The target is a response regulatory domain-containing protein from an unclassified member of the Elusimicrobiota, and the binder is a nanobody.

Target sequence: MPGNILIADDDQAMLRLYARIFTGSGYSITMASSFTEASGLIEANHYDLLITDLMLTDGLGTELIRLLEKKRADAKSLLVTGSSPAEAKMSRSGIVKYFEKPFKVEQFMAAVAKTLSA

Starting nanobody: QVQLQESGGGLVQAGGSLRLSCTTSGRLSSNVIYSWFRQAPGEEREFVGAIYSIDGSTYYADSVKGRFTISRDNAKNTFYLQMNSLKTEDTAVYYCAATDLPRVGGYYRVTEYWGQGTQVTVSS

Computed backbone of the complex, before any changes:
Amino acid sequence: MPGNILIADDDQAMLRLYARIFTGSGYSITMASSFTEASGLIEANHYDLLITDLMLTDGLGTELIRLLEKKRADAKSLLVTGSSPAEAKMSRSGIVKYFEKPFKVEQFMAAVAKTLSA
Amino acid sequence: QVQLQESGGGLVQAGGSLRLSCTTSGRLSSNVIYSWFRQAPGEEREFVGAIYSIDGSTYYADSVKGRFTISRDNAKNTFYLQMNSLKTEDTAVYYCAATDLPRVGGYYRVTEYWGQGTQVTVSS
Repeated sequence: MPGNILIADDDQAMLRLYARIFTGSGYSITMASSFTEASGLIEANHYDLLITDLMLTDGLGTELIRLLEKKRADAKSLLVTGSSPAEAKMSRSGIVKYFEKPFKVEQFMAAVAKTLSA
Repeated sequence: QVQLQESGGGLVQAGGSLRLSCTTSGRLSSNVIYSWFRQAPGEEREFVGAIYSIDGSTYYADSVKGRFTISRDNAKNTFYLQMNSLKTEDTAVYYCAATDLPRVGGYYRVTEYWGQGTQVTVSS
């Protein structure tokens, strides 16, 4: 059964990157370019994985993760960030997997598959 | 409906060259990623390269960098894969794909269109 993935990032270049690397993966991909768009999608739909930037123009990706977790106890998320301090904090908590930009596509895609199978 | 059709596959000796074409028909948005993939028997499909419609930028898998080139002729609704310095490990069925990124209703639902594949066989 293919996984339903929601991606939230306000950087159009990143959205194009995600579309490219997920082509042919078998996952169903929906992309939002704002916190408001992503939160509305989370409320209205079922997603197996949220991939979100930490900083969105109109909100925080960590808030999207909390919204998804409140809706589904078994929900999964990946945080993608360009900040080393946020990276260190998230890693130590052990709650959220993260990737710093720029990332190696193979490592990122392996993490997606591992997260969905867990 | 959007359709993709590959052409140009065939048999070529190692060290040789071959150019694949992918003709698109139907309505695609202005924001499309045109890609080539390949699949050898018993292996998973692998990414070869892509060209972005927005800015013409290209991206290639490490295994083909410097040997393969993707280009696009917008007037002919066709994109190409020029394959030079071919190796026997390049033998595969090659697929073209178009990943369409129209904005619909305030978000993107990514849509993929695939060709049927064309065989490339590189003999030693």

Residues are numbered sequentially along each chain, with no antibody numbering scheme. The target site spans a helix carrying Gln12, Leu15, Arg16, Ala19, Arg20 and Phe22, a loop at Thr23 and Gly24, and a strand from Ile29 to Ala32. Ser33 follows the strand, and the next helix contributes Glu37 and Leu41. Every structure and every gain, loss or neutral result described here is computed rather than measured.

## Trial 1: Tyr107Arg

In the starting design, the first running best, CDR3 residue Tyr107 rests against target Thr30 and Leu41. With arginine in its place, predicted affinity falls sharply. The model cannot place the mutant reliably, possibly because a flexible, charged side chain covers this partly nonpolar patch less well than a ring.

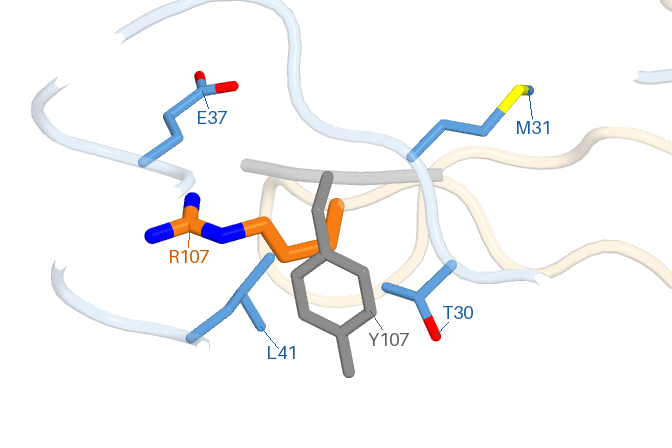
Tyr107Arg, with the old side chain in gray, the new one in orange, and target Thr30, Met31, Glu37 and Leu41 in blue. Each close-up shows one of several predicted models, with close polar atoms joined by dashes; the description keeps to bonds found in a majority of the models.

## Trial 2: Tyr108Arg

Next along CDR3, Tyr108 hydrogen-bonds to target Gln12, lies against Leu15 and Met31, and pairs its backbone with that of Met31. The arginine mutant is far less likely to bind, by the model. No dependable complex emerges, and the likely difficulty is a charge placed beside hydrophobic side chains.

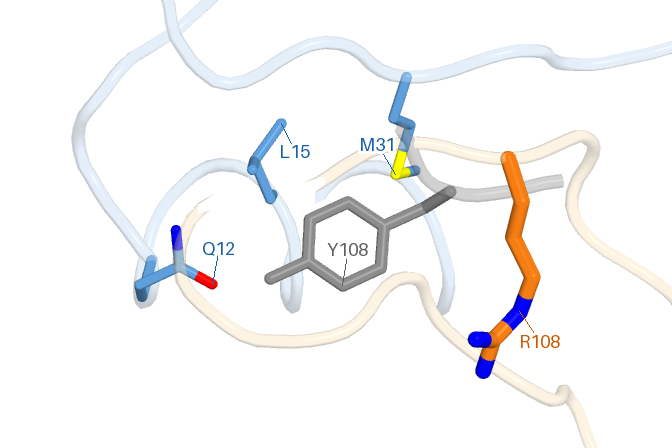
Tyr108Arg beside target Gln12, Leu15 and Met31.

## Trial 3: Val110Phe

Val110 in CDR3 forms a backbone-to-backbone hydrogen bond with target Ile29 and nestles against Ile29 and Met31. Phenylalanine brings a steep fall in predicted affinity and leaves the binding geometry uncertain. Both residues are hydrophobic, so size is the probable problem: a bulky ring may force the paired backbones apart.

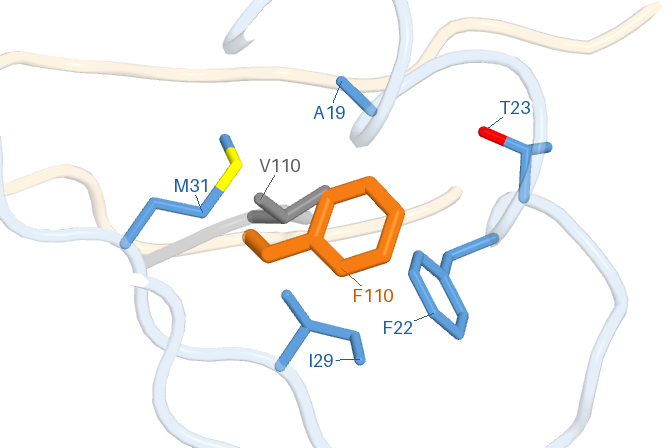
Val110Phe with target Ala19, Phe22, Thr23, Ile29 and Met31.

## Trial 4: Gly106Ser

Serine replaces CDR3 residue Gly106, which only grazes target Glu37. By the model, binding becomes much less likely, and no trustworthy arrangement is found. So faint a contact does not explain the loss, though the loop may need a backbone shape that glycine adopts more easily.

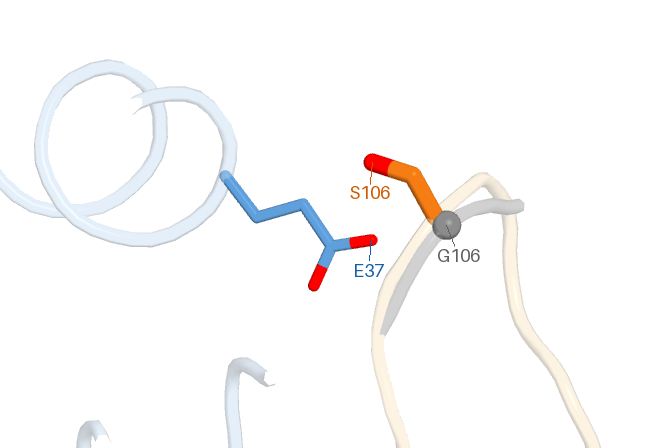
Gly106Ser near target Glu37.

## Trial 5: Arg103Gln

Arg103 in CDR3 hydrogen-bonds to target Ser33 and forms a salt bridge with Glu37. Predicted affinity falls a long way with glutamine. Gln103 keeps no consistent contact, and the binder's framework Trp114 also loses touch with target Thr23. The arginine's polar contacts may help hold this particular design in position.

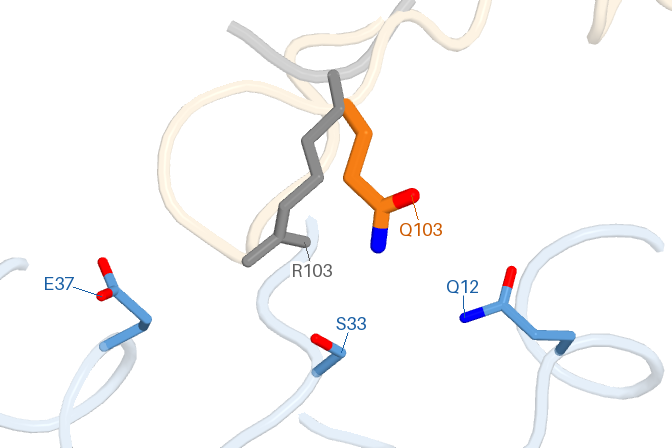
Arg103Gln with target Gln12, Ser33 and Glu37.

## Trial 6: Glu112Gln

Glu112, late in CDR3, sits against target Thr23 and hydrogen-bonds to the backbone of Gly24. Changing it to glutamine makes the nanobody far less likely to bind, by the model, with no reliable placement. The side chains are similar in size, which suggests that the carboxylate matters, perhaps as the stronger hydrogen-bond acceptor.

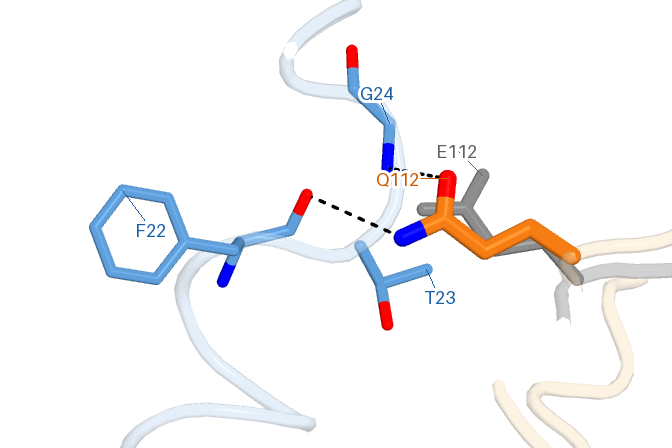
Glu112Gln beside target Phe22, Thr23 and Gly24.

## Trial 7: Asn31Thr

Asn31 in the binder's CDR1 has no persistent contact with the target. When it becomes threonine, predicted affinity falls heavily and the model cannot settle on a complex. The contacts offer no explanation, although a branched side chain could alter the shape of CDR1.

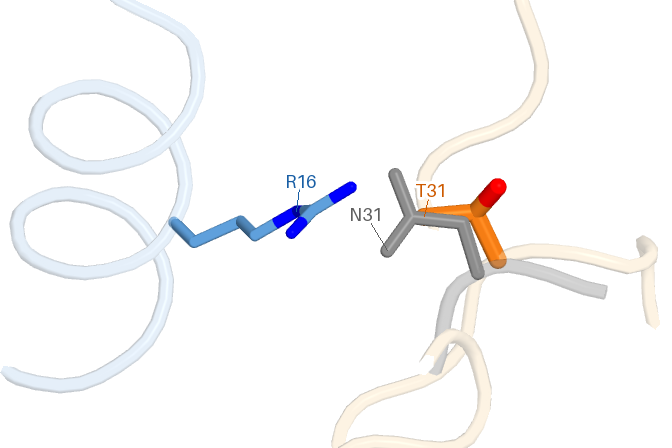
Asn31Thr near target Arg16.

## Trial 8: Ala50Glu

Glutamate replaces CDR2 residue Ala50, which just brushes target Arg20. Predicted affinity rises, and this design becomes the running best.

Glu50 lies along Arg20 and forms salt bridges with target Arg16 and Arg20. The longer, acidic side chain probably helps by reaching positive charges that alanine cannot pair with. The gain comes even though the binder's framework Arg45 loses its hydrogen bond to the target Gly24 backbone.

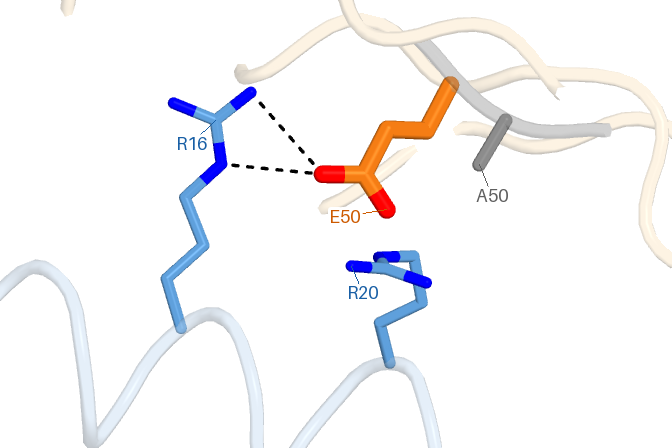
Ala50Glu with target Arg16 and Arg20.

## Trial 9: Tyr108Leu

With Glu50 in place, the binder's Tyr108 touches target Leu15 and Met31 and keeps its backbone bond to Met31. Leucine leaves predicted affinity about the same and is not carried forward. Leu108 retains the backbone bond without the side-chain packing, suggesting that the aromatic ring is dispensable when its replacement is hydrophobic.

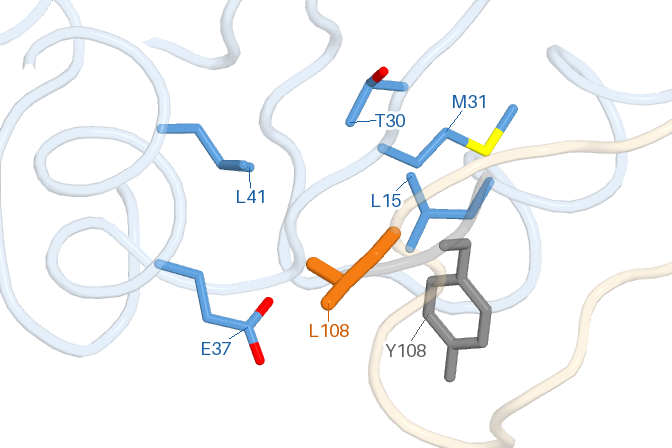
Tyr108Leu with target Leu15, Thr30, Met31, Glu37 and Leu41.

## Trial 10: Tyr108Ile

The same Tyr108, lying against target Leu15 and Met31, now becomes isoleucine. This design is more likely to bind, by the model, making Ala50Glu/Tyr108Ile the running best.

Ile108 keeps both the backbone bond and side-chain contact with Met31. Isoleucine branches closer to the backbone than leucine and favors an extended conformation, so it may support the strand pairing while fitting Met31 better.

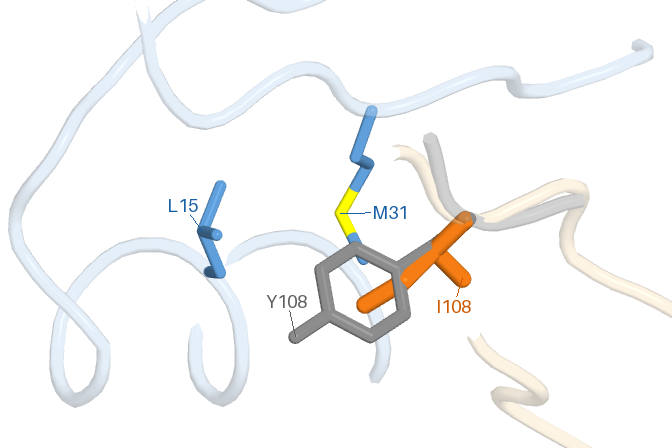
Tyr108Ile beside target Leu15 and Met31.

## Trial 11: Thr99His

Thr99, near the start of CDR3, hydrogen-bonds to target Thr23. Histidine causes a large fall in predicted affinity, and the complex is no longer modelled with confidence. Its ring can form hydrogen bonds but is probably too large to reproduce the close approach of threonine's hydroxyl.

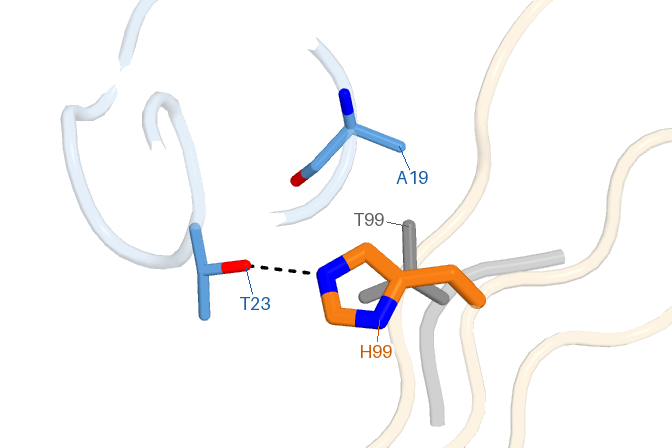
Thr99His with target Ala19 and Thr23.

## Trial 12: Val104Phe

Phenylalanine replaces Val104, a CDR3 residue without lasting target contact. The model finds binding about as likely as before, and the running best keeps valine. Phe104 does not engage the target either, so its extra hydrophobic surface apparently has nothing to cover.

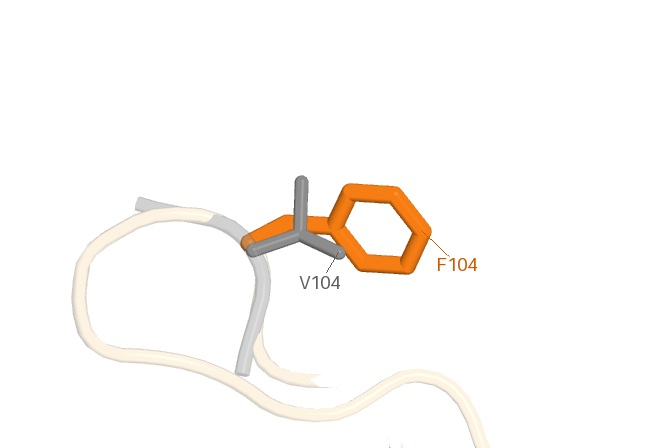
Val104Phe, with no target residue near enough to be drawn.

## Trial 13: Tyr52Trp

In the running best, CDR2 residue Tyr52 leans on target Arg16. Predicted affinity falls with tryptophan, so tyrosine stays. Trp52 still meets Arg16, and the contacts alone do not account for the loss. The larger ring may fit less comfortably, or the tyrosine hydroxyl may be missed.

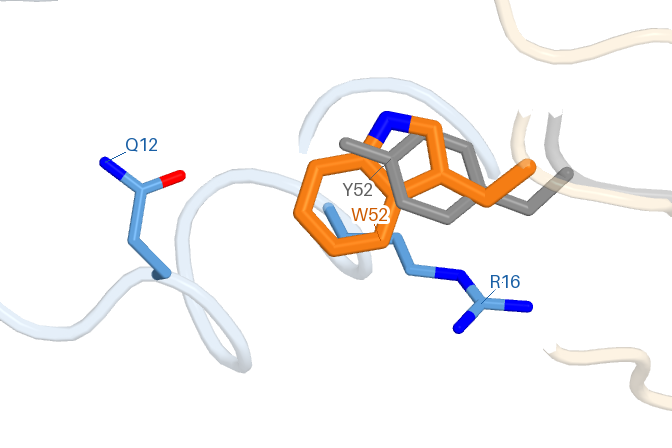
Tyr52Trp beside target Gln12 and Arg16.

## Trial 14: Arg103Phe

The binder's Arg103 now only skims target Gln12, Leu15 and Ser33, without its starting salt bridge to Glu37. Replacing it with phenylalanine has little effect on predicted affinity, and arginine is retained.

Phe103 makes only glancing contact with Ser33. The contrast with Arg103Gln may mean that this position matters less once its polar contacts have faded. However, both the replacement and the surrounding design differ, so the cause is not isolated.

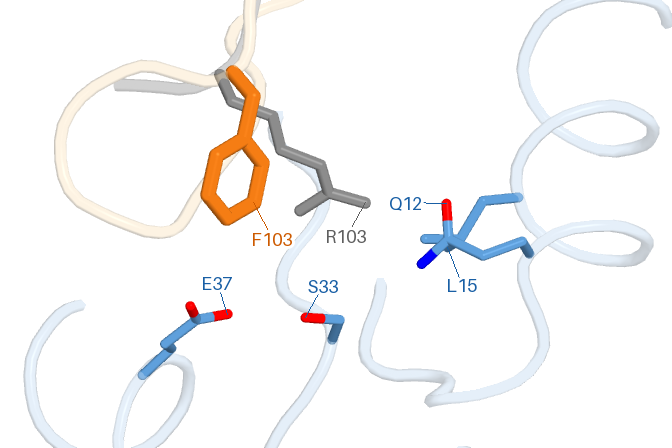
Arg103Phe with target Gln12, Leu15, Ser33 and Glu37.

## Trial 15: Glu112Thr

The binder's Glu112 still contacts target Thr23 and hydrogen-bonds to the Gly24 backbone. With threonine there, the model rates binding far less likely, and the running best is unchanged. Thr112 scarcely reaches Thr23, and the hydrogen bond is gone. Together with Glu112Gln, this suggests a need for both glutamate's length and its carboxylate.

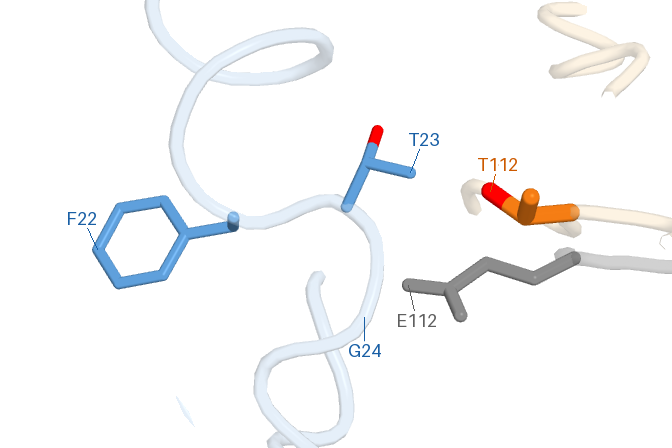
Glu112Thr beside target Phe22, Thr23 and Gly24.

## The final design and what the target favors

The best design overall is Ala50Glu/Tyr108Ile. Its predicted affinity is far above that of the starting nanobody, and its interface is modelled with moderate confidence.

Final nanobody: QVQLQESGGGLVQAGGSLRLSCTTSGRLSSNVIYSWFRQAPGEEREFVGEIYSIDGSTYYADSVKGRFTISRDNAKNTFYLQMNSLKTEDTAVYYCAATDLPRVGGYIRVTEYWGQGTQVTVSS

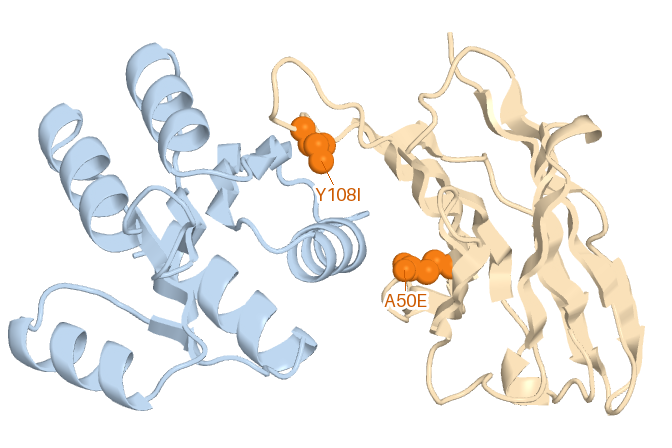
The final complex, with the target in pale blue, the binder in pale orange, and the Ala50Glu/Tyr108Ile side chains as orange spheres.

Along the target strand, the predictions favor a CDR3 that pairs its backbone with Ile29 and Met31 through compact, branched hydrophobic residues, Ile108 and Val110, while the binder's Tyr107 covers target Thr30 and Leu41. At the target's arginine-bearing helix, they favor an acidic partner among aromatic rings. The binder's Glu50 keeps its salt bridge to Arg20 in the final model, with its Phe47 and Tyr59 against that arginine and its Tyr52 against Arg16. At target Thr23 and Gly24, they favor a small hydroxyl at binder position 99 and glutamate at 112, alongside packing from framework Phe37 and Trp114.

On the binder, the predictions argue against arginine at 107 or 108, larger side chains at 52, 99 or 110, and neutral replacements for Glu112. Positions 103 and 104 accept phenylalanine in the final design without modelled benefit. Sparse contact is no guarantee of tolerance, however, since Gly106Ser and Asn31Thr each sharply lower predicted affinity.